# A minibinder against the acetyltransferase AaaT

The starting design is an 80-residue minibinder that lays its fifth strand alongside a strand of its target, the L-amino acid N-acetyltransferase AaaT from Xanthomonadaceae. However plausible they look, all structures and binding effects described here are computed, not measured.

Target sequence: MSAPFRIRHAEPADAAGLHALFSDVSAYAGTLQPPYPSRSAWTRRLTDMPGHVVHLVAEDAGVVIGGAGFDVIQHPRRRHVANLGMAVSHDRRRAGVGTALLTAAVDTAERWHGVRRIELEVYVDNAAAIALYARHGFVEEGRARGYALRDGAYVDVMLMARLAADV

Starting binder: MKFDLTDLEKEIIELMLEYEKDLSLDDITSVKRKNGELHVSFGEKYHYIIRILDEGELIHAIVAPQEGNPTVFVLENEKN

A model of the two together, with the target as the first chain:
């Protein structure tokens, strides 16, 4: 038997692993997370998580190697929509972790949270992430110029969305 | 064993059981197949629904307990 990794819902004890994951420059430079995230902020997020927020972790032998999360929009006319974010450890990027996290997040959102539209923002220069999203049915809907500050410069993001098969 | 499980199904259940310290394969009381899902029971208390997705080079095994959140085990698809 090979040594598999697993995807599961995050628990408060995962705060340290998620803090470590998002403290790596390559991880937060490729996401919208601010630099220097605190462990206590992750602990509060995971402990007081609203029912419309989901965090998933990828775990290999007790080590968090990736994370994905979505927030179902609570506006009455947009409750079918979720905004998705994910990050994968630099050391473990090519072990199928991104695919597994995205598959699990989409399945959870669509089958268990009534989501019909999943939205995300991805840096326009992140060709690997864009390709991953496209393989999972995400379609480009636009480019938001100067969307986020990254390492002293404002960068554009691609706006992408996936619609469930019955939409 | 007294239930007709494929080698892959056994492997997935064994992975799941690494996180269930009080259960083993010998504790299985029921195996049913419904709508492409494998339903596995360990007595009256523990029930799991397993979906196995062939993603080419990887297998995604979604294991959902009756109560609680699912776990997805990601394995290499061993092909000749």
């Amino acid at each position: 038997m090979s040594a598999p990794f697993r995807i599961r819902h995050a628990e408060p004890a995962d705060a340290a692993g998620l803090h470590a994951l998002f403290s790596d420059v390559s991880a937060y430079a490729g996401t919208l997370q601010p630099p220097y995230p605190s462990r206590s902020a992750w602990t509060r997020r995971l402990t007081d998580m609203p029912g419309h927020v989901v965090h998933l972790v990828a775990e290999d032998a007790g080590v968090v190697i990736g994370g994905a999360g979505f927030d179902v929009i609570q506006h009455p006319r947009r409750r079918h929509v979720a905004n998705l974010g994910m990050a994968v450890s630099h050391d473990r990027r090519r072990a199928g972790v991104g695919t597994a996290l995205l598959t699990a997040a989409v399945d959870t959102a669509e089958r268990w949270h009534g989501v019909r539209r999943i939205e995300l923002e991805v840096y326009v220069d992140n060709a690997a992430a864009i390709a991953l999203y496209a393989r999972h049915g995400f379609v480009e809907e636009g480019r938001a110029r100067g969307y986020a500050l990254r390492d002293g410069a404002y960068v554009d993001v691609m706006l992408m969305a996936r619609l469930a098969a019955d939409v | 064993m007294k239930f007709d499980l494929t080698d892959l199904e056994k492997e997935i259940i064994e992975l799941m059981l690494e996180y269930e310290k009080d259960l083993s394969l010998d504790d299985i009381t029921s195996v049913k197949r419904k709508n492409g899902e494998l339903h596995v029971s360990f007595g009256e208390k523990y029930h799991y629904i397993i979906r196995i997705l062939d993603e080419g080079e990887l297998i995604h095994a979604i294991v959902a307990p009756q109560e609680g959140n699912p776990t997805v085990f990601v394995l290499e698809n061993e092909k000749n």

Binder Val72 and Val74 form backbone hydrogen bonds with target Ile7 and Phe5, respectively. Binder Tyr19, Thr71 and Phe73 gather around target Arg6, while binder Leu15 meets target Pro4 and binder Asn69 meets target His9. On a neighboring target helix, Thr99, Ala100 and Thr103 support binder His60, and Asp107 forms a salt bridge with binder Arg51.

Each trial makes substitutions in the best design so far, called the parent.

## The paired strand and its surroundings

Trial 1. In the L75P variant, the predicted bond with the target is far weaker than in the parent. Binder Leu75, in the fifth strand, only grazes target Pro4, and the variant cannot be placed reliably on the target. Proline lacks an amide hydrogen and restricts the backbone, so it may distort the pairing strand.

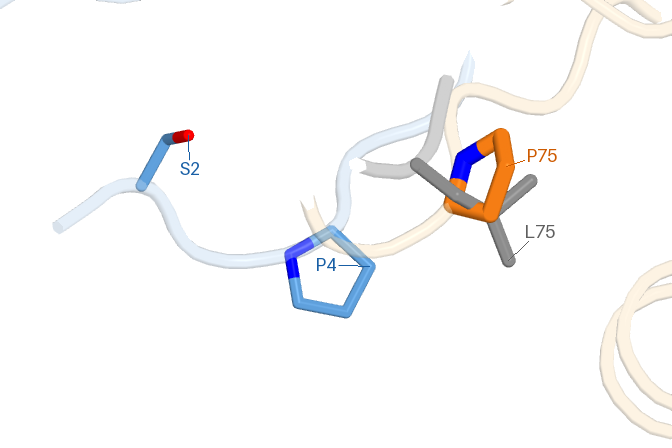
L75P beside target Ser2 and Pro4, with the old side chain gray, the new one orange and target residues blue. Here and below, any dashes link polar atoms that lie close in one sampled model; only those that persist from model to model count as bonds in the text.

Trial 2. Our model suggests that N69Q+V74Y greatly hinders recognition of the target. In the parent, Asn69 rests on target His9 and Val74 on target Phe5; the variant has no dependable bound structure. A bulky tyrosine might crowd the paired strands, but its effect cannot be separated from the glutamine's.

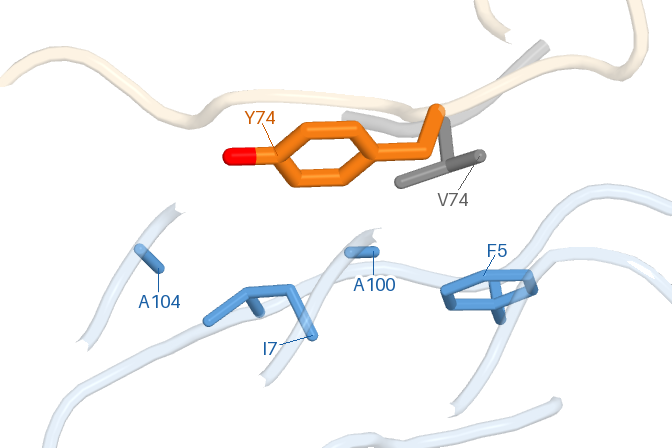
V74Y among target Phe5, Ile7, Ala100 and Ala104.

Trial 3. Swap in E11R+V74K and the design ends up a far weaker binder by prediction. Binder Glu11, in the first helix, has no persistent contact to lose, whereas lysine replaces the valine against target Phe5. A charge may suit that nonpolar spot poorly, although both substitutions could contribute and the variant's placement is uncertain.

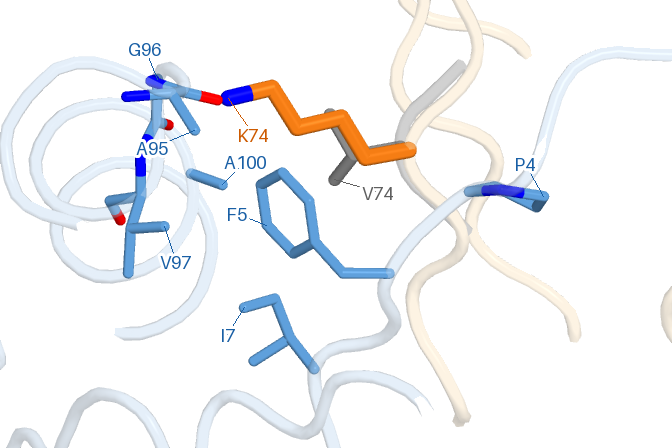
V74K laid onto the parent's pose, near target Phe5, Ile7, Gly96 and Ala100.

Trial 4. The modelled interaction between the target and the E11G variant is essentially unaffected. Glycine brushes target Met1, where glutamate makes no lasting contact, suggesting that this side chain contributes little here. The starting design remains the parent.

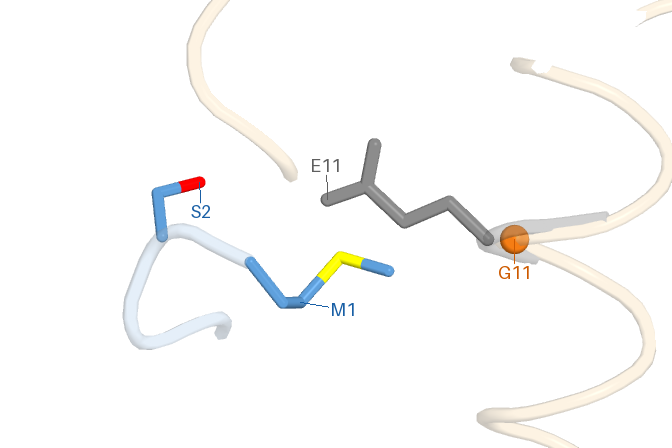
E11G near target Met1 and Ser2.

Trial 5 evaluates V63I+N69D. This design is predicted to bind more weakly than the parent. Binder Val63, in the fourth strand, has no regular target partner, while aspartate puts a charge on the loop position that meets target His9. Without a trustworthy placement, the contacts cannot explain the loss.

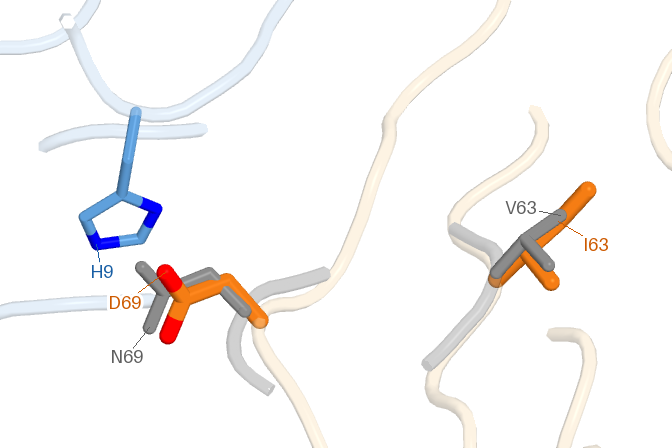
V63I+N69D, with target His9.

## Around the target's N-terminus and His9

Trial 6. In the L75W+E78K variant, the computed bond with the target is far stronger than in the parent. Where leucine only grazes target Pro4, binder Trp75 lies against Met1 and Pro4 and hydrogen-bonds to the Ser2 backbone. Its broad indole ring offers both a packing surface and a hydrogen-bond donor. Binder loop residue 78 has no stable contact before or after.

Elsewhere, binder Leu58 gains contact with target Gly96 and Thr99, and binder Pro70 with target His9. The contacts point toward tryptophan, but the trial does not isolate it. Both substitutions are carried forward.

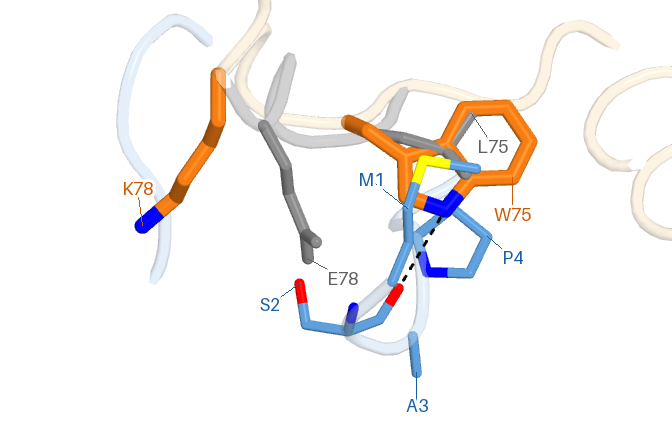
L75W+E78K, with target Met1, Ser2, Ala3 and Pro4.

Trial 7. Our model suggests that E55K+K78E hinders recognition. These binder loop positions, previously without firm partners, now skim target Thr103 and Met1, respectively. Meanwhile, binder Arg51 stops packing against target Arg111, and binder Pro70 leaves target His9. These indirect losses may matter, but neither substitution can be singled out.

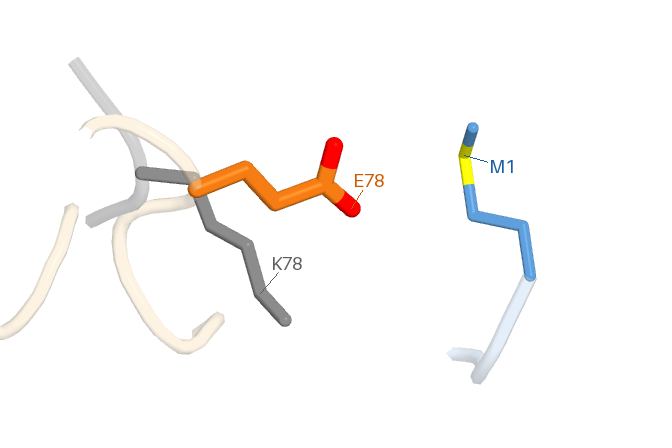
K78E near target Met1.

Trial 8. The predicted interaction between the target and the N69D+P70Y variant suffers badly. Both binder loop positions stay against target His9, and Tyr70 even adds a hydrogen bond to target Thr108. The contacts do not account for the decline, a reminder that an extra hydrogen bond need not improve an interface.

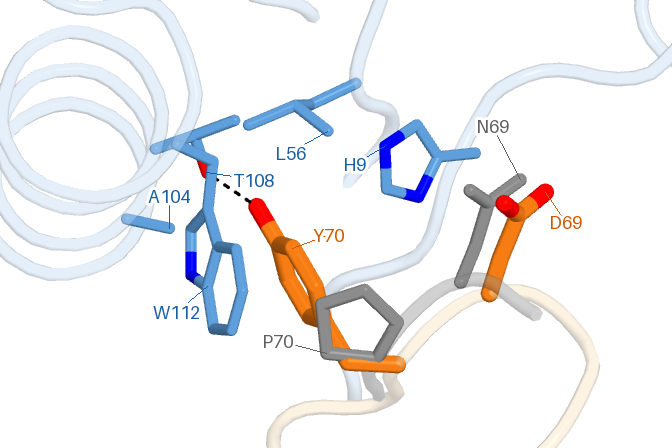
N69D+P70Y near target His9, Thr108 and Trp112.

## The target helix and N-terminal segment

Trial 9. Swap in E11Q+R51A and the expected result is a weaker binder. Binder Gln11 meets target Met1 more fully than glutamate does. In the third strand, however, Ala51 gives up the salt bridge to target Asp107 and the packing against Arg111, and binder Pro70 loses target His9. Losing the salt bridge plausibly outweighs any relief from separating two positive arginines, though R51A is not tested alone.

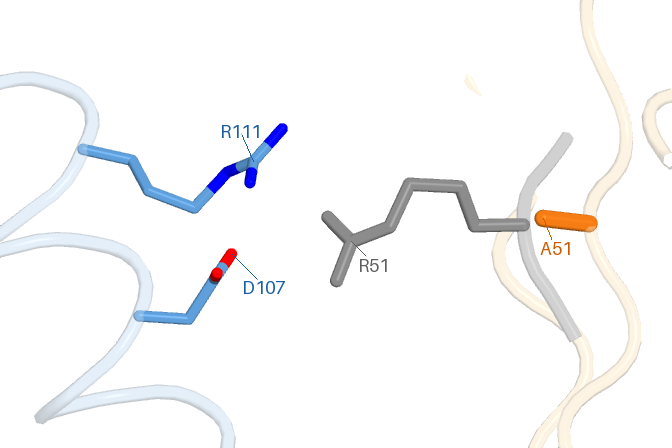
R51A opposite target Asp107 and Arg111.

Trial 10 evaluates L8M+W75Y. This design is predicted to bind far more weakly than the parent. Binder residue 8, in the first helix, loses target Met1. Binder Tyr75 keeps target Pro4 but loses Met1 and the hydrogen bond to Ser2. Binder Leu58 and Phe73 also part from target Thr99 and Pro4, respectively. Together, the substitutions appear to loosen the hold on the target's N-terminus.

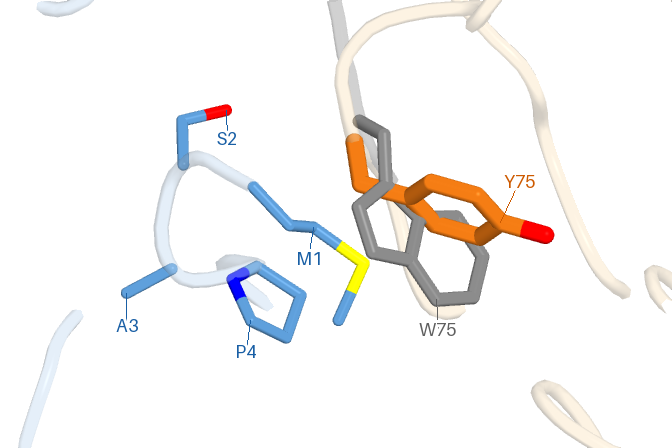
W75Y beside target Met1, Ser2, Ala3 and Pro4.

Trial 11. In the L58I variant, the modelled bond with the target is far weaker than in the parent. Binder Leu58, in the fourth strand, covers target Gly96 and Thr99, whereas isoleucine here reaches only Thr99. The side chains are equal in size, so shape is the likely issue: isoleucine branches closer to the backbone and may fit the start of the target helix less well.

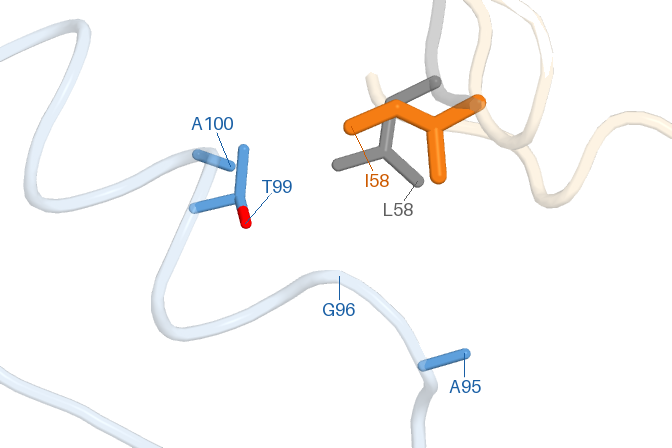
L58I against target Ala95, Gly96, Thr99 and Ala100.

## Along the target strand

Trial 12. Our model suggests that P70S+K78E enhances recognition. Binder Pro70 rests on target His9, while Ser70 lightly touches Ile7, Arg8, His9 and Trp112. Binder residue 78 returns to glutamate, with no lasting contact in either form. Serine may let the loop settle more freely, but the contacts offer no clear cause. This variant becomes the parent.

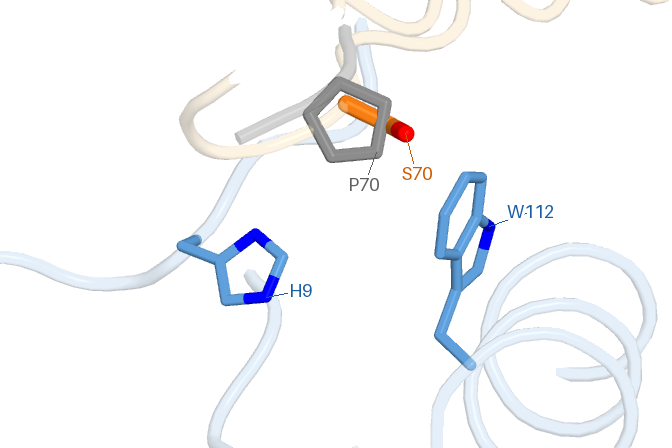
P70S near target His9 and Trp112.

Trial 13. Swap in F73Y and the design is expected to bind much like the parent. Either ring, projecting from the fifth strand, lies against target Pro4 and Arg6, and the added hydroxyl finds no new partner. Binder Phe73 is retained.

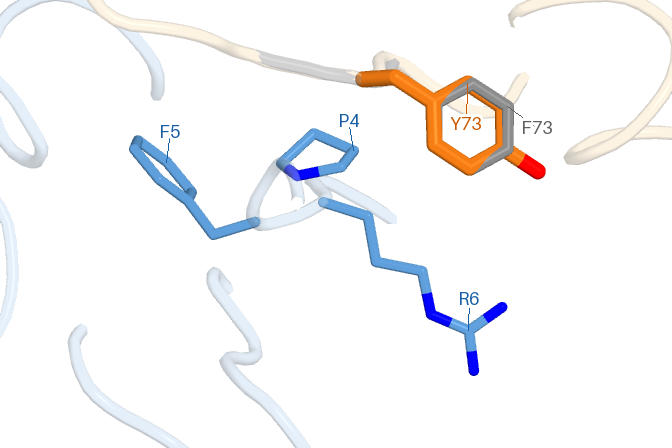
F73Y beside target Pro4, Phe5 and Arg6.

Trial 14. The computed interaction between the target and the L15N variant benefits. Asparagine preserves leucine's contact with target Pro4. On the same binder helix, Leu8 and Glu11 gain packing against target Met1, while binder Glu76 leaves target Ala95. The smaller, polar side chain may let the helix sit better against the target's N-terminus. L15N is carried forward.

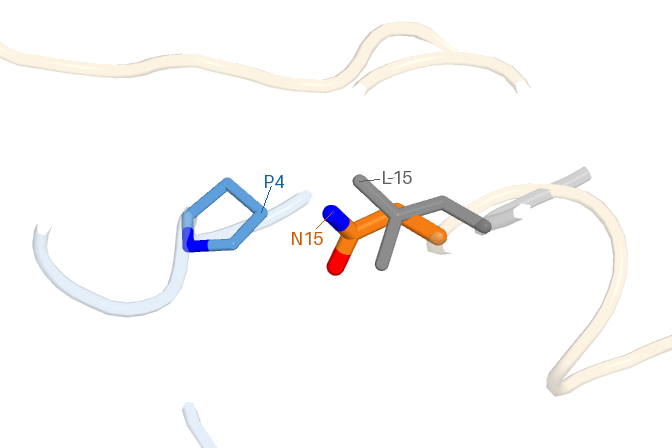
L15N beside target Pro4.

## The start of the target helix

Trial 15 evaluates N15V+L58I. This design is predicted to bind far more weakly than the parent. Binder Val15 still meets target Pro4, and binder Ile58 keeps both target Gly96 and Thr99. Binder Glu76 even gains packing and a hydrogen bond to the backbone at target Ala95. The contacts leave the loss unexplained, although it agrees with L58I alone.

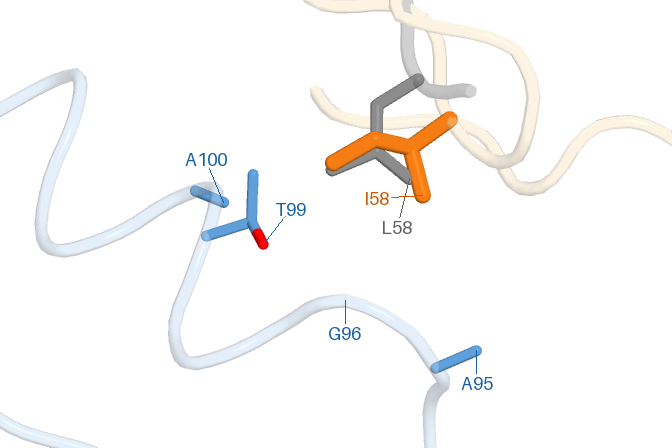
L58I with target Ala95, Gly96, Thr99 and Ala100.

Trial 16. In the L58I+N69K variant, the predicted bond with the target is far weaker than in the parent. Binder Ile58 keeps target Gly96 and Thr99 and adds Ala100, while binder Lys69 stays on target His9. Binder Glu55 gains a hydrogen bond to target Thr103, and binder Glu76 meets target Ala95. All the Ile58 variants fare poorly whether or not they reach Gly96, which suggests a problem of shape, though lysine may also contribute here.

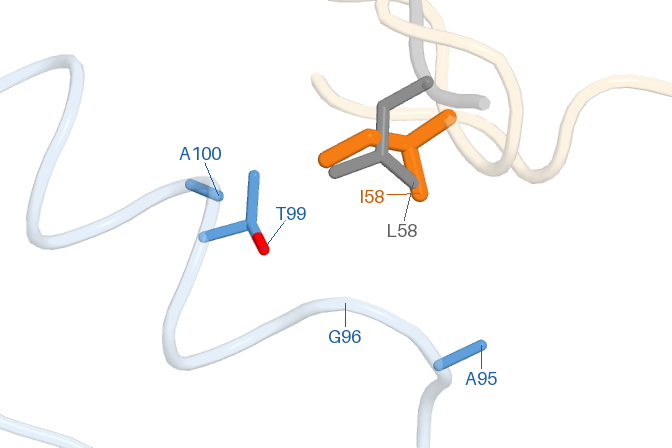
L58I facing target Ala95, Gly96, Thr99 and Ala100.

## The whole interface

The best design comes from trial 14. It differs from the start by L15N+P70S+L75W, has a confidently modelled interface and is predicted to bind far better.

Final binder: MKFDLTDLEKEIIENMLEYEKDLSLDDITSVKRKNGELHVSFGEKYHYIIRILDEGELIHAIVAPQEGNSTVFVWENEKN

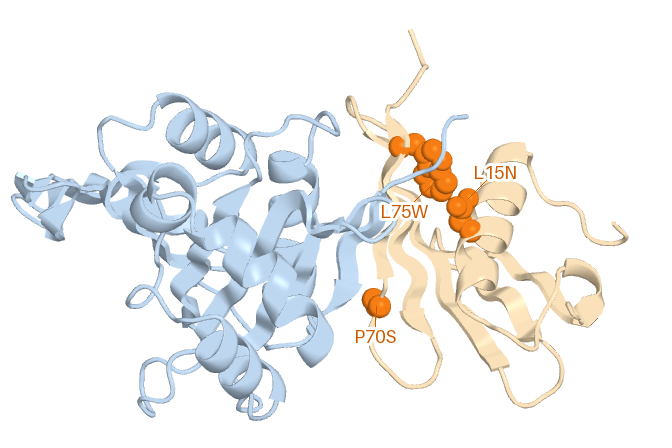
The final complex, with the target pale blue, the binder pale orange and the side chains changed by L15N+P70S+L75W as orange spheres.

The predictions favor a binder that pairs with target Phe5 and Ile7 through compact valines at 74 and 72, with phenylalanine or tyrosine at 73 over target Pro4 and Arg6. At the target's N-terminus, they favor designs with Trp75, which supplies packing and a hydrogen bond, supported by Leu8 and a small, polar Asn15. Against the target helix, the preferred designs keep Leu58, His60 and a positive Arg51 opposite target Asp107. Near target His9, the best loop has the small, neutral Asn69 and Ser70.

The clearest things to avoid, by prediction, are proline at binder position 75 and isoleucine at 58. Tyrosine or lysine at 74, tyrosine at 70 or 75, alanine at 51 and replacements for Asn69 are also disfavored, though each is seen only alongside another substitution.